Engineer: The target is the bacterial large ribosomal subunit protein uL13: MKTHQPKIAEIQRNWHLMDASKEPLGRLASSAAYLLIGKQRIDYAPNYDMGDYVVVNNAEKVNVTGKKSSQKVYRSHSGYPGGFKEVTFKRLLEKKPEEIIRKAVFGMLPDNRLKKFRMKRLMIVRDGSNPYADKFNNK

The starting binder is a nanobody: DVQLVESGGGVVQPGGSLRLSCVASGYTDSINLVGWYRQAPGKEREKVAHILSFGSTGYADSAKGRFTISRDESKNTVYLQMNSLRPEDTAAYYCRAMGLSPDSDYWGQGTLVTVSS

Computed backbone of the complex, before any changes:
Amino acid sequence: MKTHQPKIAEIQRNWHLMDASKEPLGRLASSAAYLLIGKQRIDYAPNYDMGDYVVVNNAEKVNVTGKKSSQKVYRSHSGYPGGFKEVTFKRLLEKKPEEIIRKAVFGMLPDNRLKKFRMKRLMIVRDGSNPYADKFNNK
Amino acid sequence: DVQLVESGGGVVQPGGSLRLSCVASGYTDSINLVGWYRQAPGKEREKVAHILSFGSTGYADSAKGRFTISRDESKNTVYLQMNSLRPEDTAAYYCRAMGLSPDSDYWGQGTLVTVSS
């Protein structure tokens, strides 16, 4: 039986707040991508843009090495050629942690026509504030 | 691979309560959502509730106000507390775990809930 698919204008999208300091970068990005795709929705369909909005705050505190106990694992598991890319990555983390998170999420989304629309619903905030609080509708 | 084992089903009277448990094992780091689904005889399987890896929850309209989904991370267990049960809640209840990959979609074997006088 065909599942009814709503028109794009009828889609009511939820807003989700995620704290970058609470999860390793990989898990943070995976969860954000999951929500941007909309797989949590009952009416999810892969060919339609049904994803939610995601706000990631505390981007400056993002944990790129996993758990604190695994900090050495990140450096030993690095695929970076030489030390130059590792130093550049640390500088990027200090200057533009939002870009680190955005690139991680971008890499986890399918490469299709919906990717740019999904990425537009990802809002990244450097500090712990939420400039989109009014969008959360008593949530 | 992720394995899911449900428990807590049984026979209860209308107005009664049950708590279902779903114990997860295996590589759960790739899981973004754990949910409860149900299938009554002759009907399609439907979502009841879900909990996301960062704690946010969602409910089907039929479950709102009566059911509560929760998680105990120390036991890798997701619960569905079902209150004010009605005969129409009679179904097999299934735990489902999903991640980003299409291959990350796991189901438990189910636990039967019967609500009858």

Where do they meet?

Analyst: The binder's CDR loops cover a helical stretch of the target around Ser31, Tyr34 and Leu35, reaching Met18 on a strand and the loop from Lys39 to Ile42. Numbering is sequential along each chain, not an antibody scheme. All structures and binding changes here are computed, not measured.

Engineer: Binder Met98 in CDR3 only grazes target Tyr34 and Lys39. Is it correct to say that M98G outperforms the starting design?

Analyst: Correct; it is predicted to outperform it and becomes the reference. Gly98 still grazes Tyr34, while binder Tyr37 replaces Lys47 against target Ile42. Shedding a bulky, little-used side chain may let the loop settle.

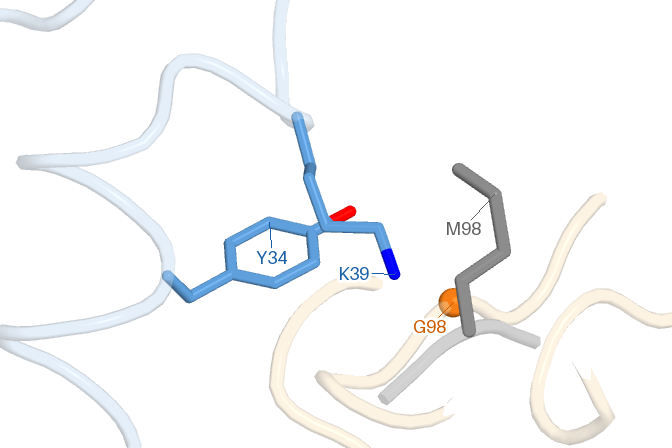
M98G beside target Tyr34 and Lys39, with the old side chain gray, the new orange and target residues blue. Each close-up shows one of several predicted models, with close polar atoms joined by dashes; the text counts only contacts that most of the models share.

Engineer: Binder Arg96 also just brushes target Tyr34 and Lys39. Could R96S cost the binder some grip?

Analyst: Yes, the predicted grip loosens sharply. Ser96 makes no steady contact, and binder Tyr37 leaves target Ile42. Arginine's reach may matter more than its light contacts suggest.

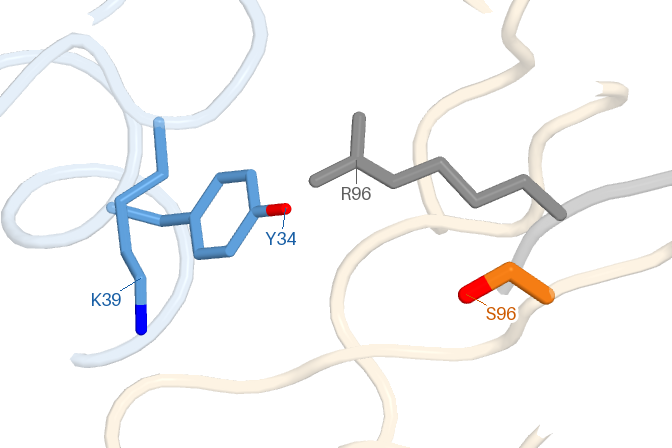
R96S beside target Tyr34 and Lys39.

Engineer: Binder Ser53 in CDR2 hydrogen-bonds to target Ser31. Is S53Q likely to make the binder stickier?

Analyst: No, it is predicted to be less sticky. Gln53 keeps that bond and adds packing against target Arg27, so the contacts don't explain the decline.

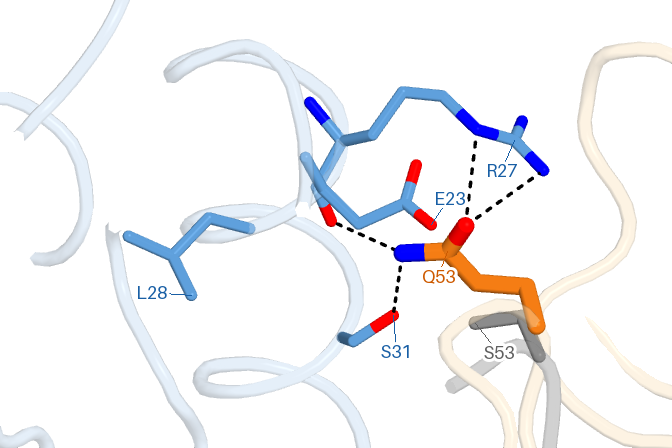
S53Q near target Arg27 and Ser31.

Engineer: Binder Leu100 rests against target Ser30, Ala33, Tyr34 and Met108, with its backbone bonded to Lys39. Is binding gained or reduced with L100K?

Analyst: Greatly reduced, in the prediction. Of those partners, Lys100 keeps only Met108. This largely nonpolar patch probably suits a branched hydrocarbon better than a charged amine.

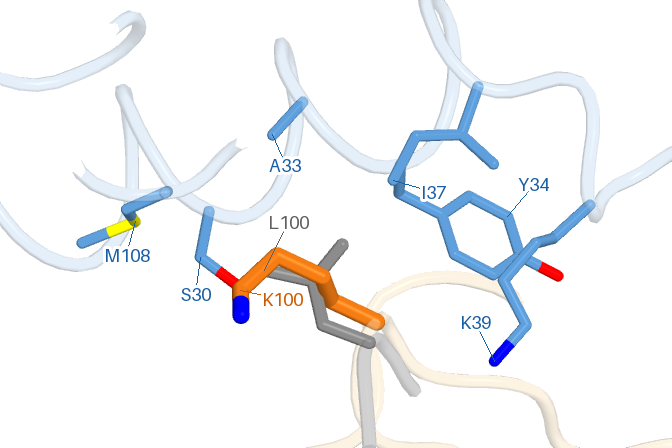
L100K among target Ser30, Ala33, Tyr34 and Met108.

Engineer: Binder Asn32 bonds to target Ser30 and Ser31 and lies against Tyr34. Binder Val34 has no steady contact, and Ser56 skims target His16. Does N32S/V34M/S56E outperform the reference?

Analyst: It does in the model, and all three mutations carry forward. Ser32 keeps only the Tyr34 packing, Met34 makes no steady contact, and Glu56 both hydrogen-bonds to and packs against His16. Binder Arg96 also gains a bond to the target's Gln40 backbone. The His16 contact plausibly helps, but this variant cannot apportion credit.

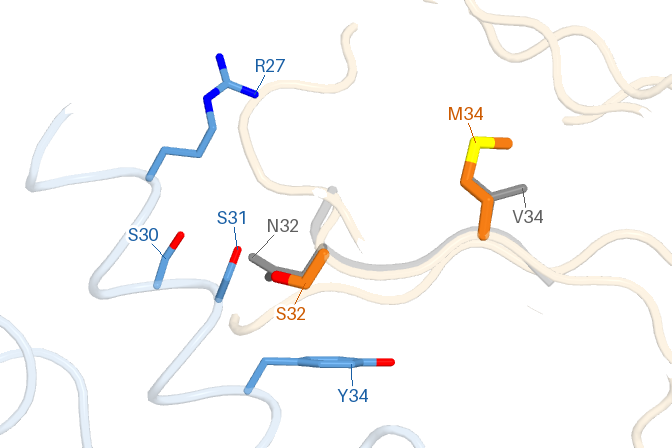
N32S and V34M near target Ser30, Ser31 and Tyr34.

Engineer: Binder Gly98 grazes target Tyr34. Gly99 and Leu100 bond through their backbones to target Lys39, and Leu100 covers Ser30, Ala33 and Met108. Could G98L/G99Q/L100G weaken the grip?

Analyst: Yes, the computed grip loosens drastically, and no reliable binding arrangement emerges. Removing leucine while crowding two glycine positions may disrupt CDR3, though the effects can't be separated.

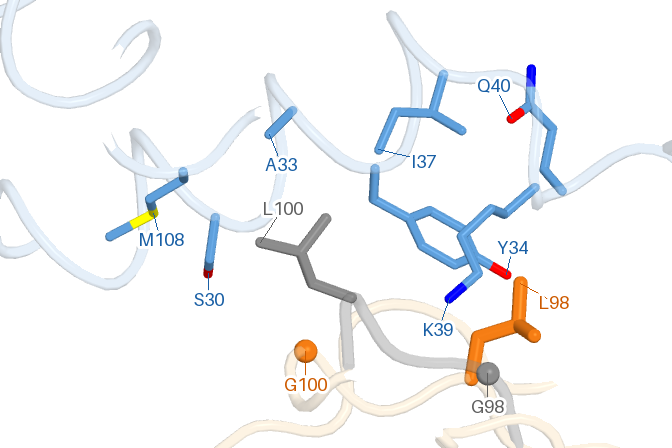
L100G and G98L, laid onto the reference pose, near target Ala33, Tyr34, Lys39 and Met108.

Engineer: Binder Ser32 lies against target Tyr34, Glu56 holds target His16, and Arg96 bonds to the target backbone at Lys39 and Gln40. Is S32D/E56D/R96Y likely to be stickier?

Analyst: No, it is expected to be far less sticky. Asp32 gains a salt bridge to target Arg27 and bonds to Ser30 and Ser31. But the shorter Asp56 hardly reaches His16, and Tyr96 merely brushes Tyr34. The lost bonds may outweigh the new ones.

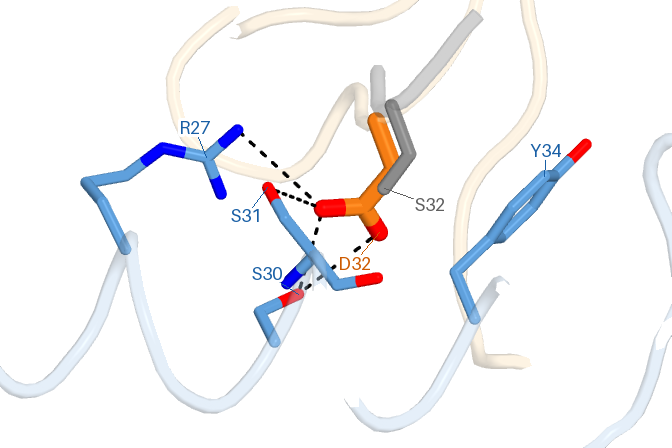
S32D near target Arg27, Ser30, Ser31 and Tyr34.

Engineer: Binder Ser53, Glu56 and Gly99 bond to target Ser31, His16 and Lys39, respectively. Is binding gained or reduced with S53Y/E56Y/G99F?

Analyst: Predicted binding is much reduced. Tyr53 has no steady partner, Tyr56 trades His16 for target Met18 and Glu23, and Phe99 keeps the backbone bond. Binder Phe54 loses target Met18 and Leu35, suggesting that the added rings together disturb CDR2's fit.

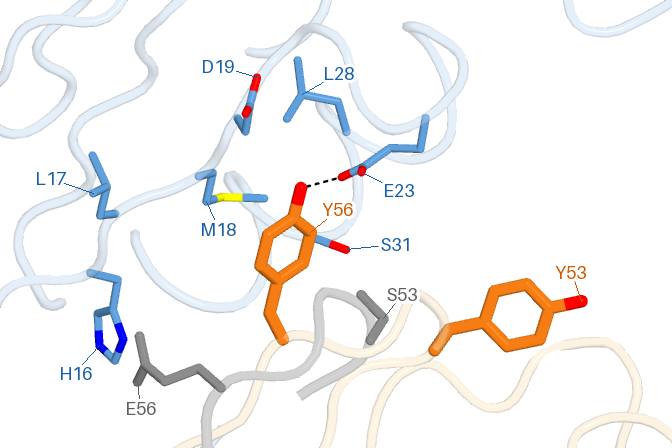
E56Y and S53Y near target His16, Met18, Glu23 and Ser31.

Engineer: Binder Arg96 holds the target's Lys39 and Gln40 backbone, Gly98 skims Tyr34, and Gly99 bonds to Lys39. Would it be correct to say that R96K/G98Y/G99P beats the reference?

Analyst: Incorrect; it is predicted to underperform badly, and the binder shifts position. Tyr98 packs against and bonds to Tyr34, but Lys96 has no steady contact, and both Pro99 and binder Ser101 are left without their Lys39 bonds. Proline lacks a backbone NH and lysine offers fewer hydrogen-bond donors than arginine, so either could contribute.

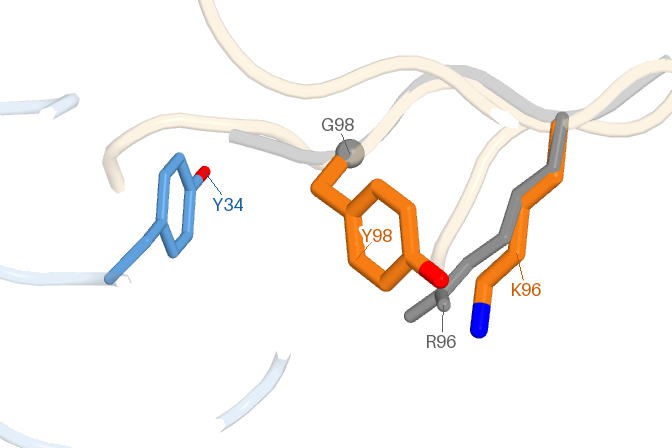
R96K and G98Y beside target Tyr34, with the old binder laid onto the new pose.

Engineer: Binder Phe54 sits against target Met18 and Leu35. Could F54D cost some grip?

Analyst: Yes, the modelled grip loosens severely, leaving no dependable pose. A small, charged carboxylate is probably a poor substitute for a ring against two greasy side chains.

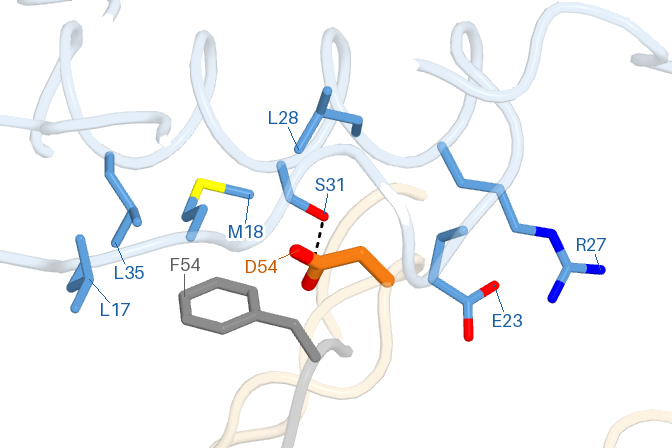
F54D near target Met18, Ser31 and Leu35.

Engineer: Binder Ser32 touches target Tyr34. Is S32W likely to make the binder stickier?

Analyst: No, far less sticky by the prediction, with no trustworthy placement on the target. Tryptophan may be too bulky this close to the helix.

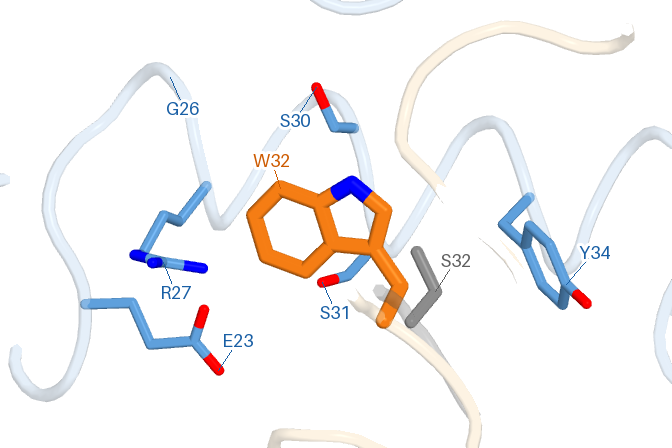
S32W near target Arg27, Ser31 and Tyr34.

Engineer: Binder Glu56 packs against and bonds to target His16. Is binding gained or reduced with E56N?

Analyst: Computed binding is strongly reduced. Asn56 bonds to the target's Leu17 backbone instead, and binder Phe54 loses target Leu35. Glutamate's length, perhaps with its charge, seems to suit His16, which aspartate and tyrosine also failed to hold.

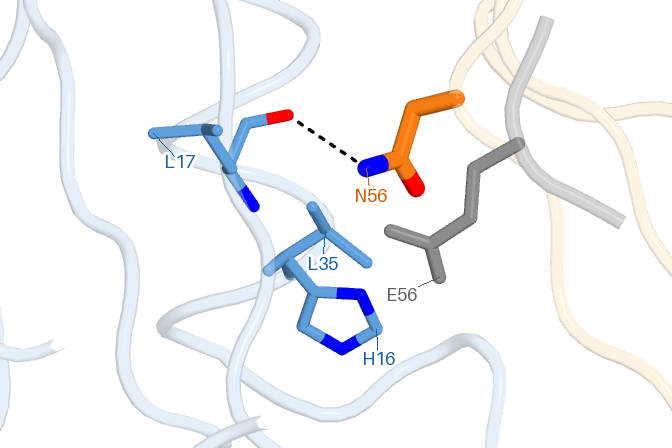
E56N near target His16, Leu17 and Leu35.

Engineer: Binder Leu100 covers target Ser30, Ala33 and Met108 and bonds to Lys39. Does L100T outperform the reference?

Analyst: No, it is predicted to fall far short. Thr100 touches target Ser30, Ala33 and Tyr34 but loses Met108 and the Lys39 bond. With the lysine result, this suggests the position needs both reach and nonpolar character.

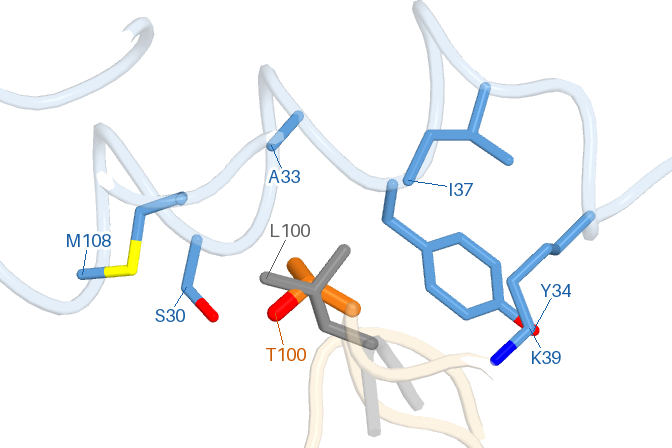
L100T among target Ser30, Ala33, Lys39 and Met108.

Engineer: Back to binder Ser32, against target Tyr34. Could S32G loosen the grip?

Analyst: Yes, the predicted grip loosens greatly, and the binder's position becomes uncertain. Since tryptophan also fares poorly, smaller is not simply better. Glycine may remove useful packing or leave CDR1 too flexible.

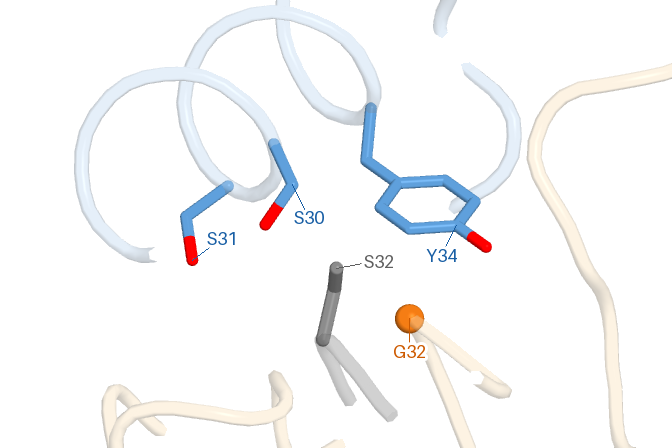
S32G near target Ser30, Ser31 and Tyr34.

Engineer: Binder Leu52 in CDR2 leans on target Leu35. Is L52Y likely to make the binder stickier?

Analyst: Yes, it is predicted to be stickier and becomes the reference. Tyr52 keeps Leu35 and also packs against target His16 and Gln40. Its broad ring appears to span a surface that leucine only partly covers.

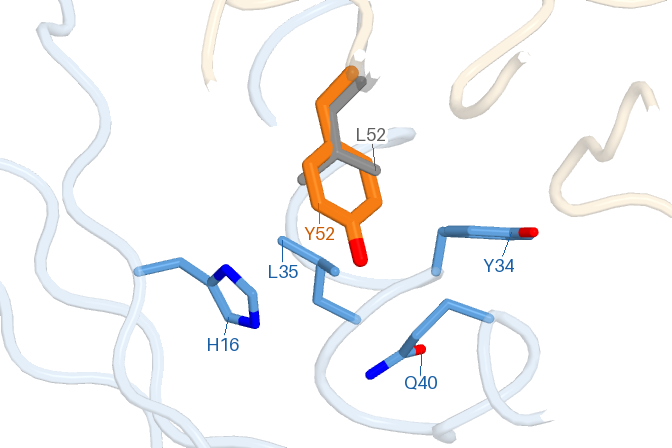
L52Y among target His16, Leu35 and Gln40.

Engineer: Which design is best overall?

Analyst: The one carrying N32S/V34M/L52Y/S56E/M98G, which has a confidently modelled interface and is predicted to bind far better than the start: DVQLVESGGGVVQPGGSLRLSCVASGYTDSISLMGWYRQAPGKEREKVAHIYSFGETGYADSAKGRFTISRDESKNTVYLQMNSLRPEDTAAYYCRAGGLSPDSDYWGQGTLVTVSS

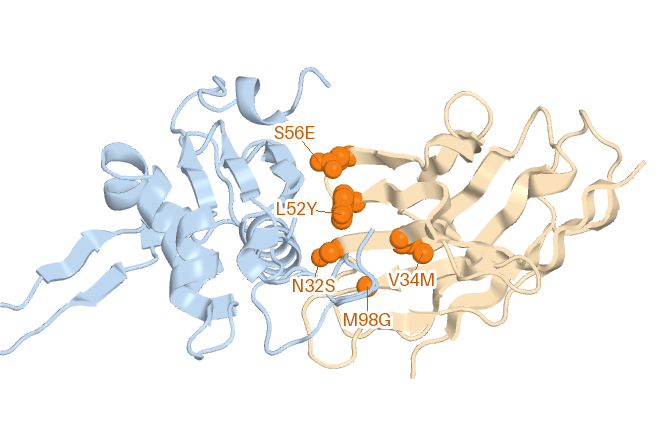
The final complex, with the target pale blue, the binder pale orange and side chains that differ from the start as orange spheres.

Engineer: So what does this target want from a binder?

Analyst: The predictions favor nonpolar packing bordered by hydrogen bonds. Binder Leu100 covers target Ser30, Ala33 and Met108, while the rings of Tyr52 and Phe54 share target Leu35 and His16, with Phe54 also reaching Met18.

For polar contacts, they favor the binder's long Glu56 at target His16, and Arg96 at the target's Lys39 and Gln40 backbone. Binder residues 99 to 101 bond to Lys39 through their own backbone, and glycine at 98 is preferred to methionine. Small serines suit binder positions 32 and 53, against target Tyr34 and Ser31.

They disfavor the charged or polar replacements tried at 54 and 100, shorter side chains at 56 and 96, tryptophan or glycine at 32, and glutamine at 53. Extra contacts alone do not ensure better predicted binding, especially when existing anchors are lost.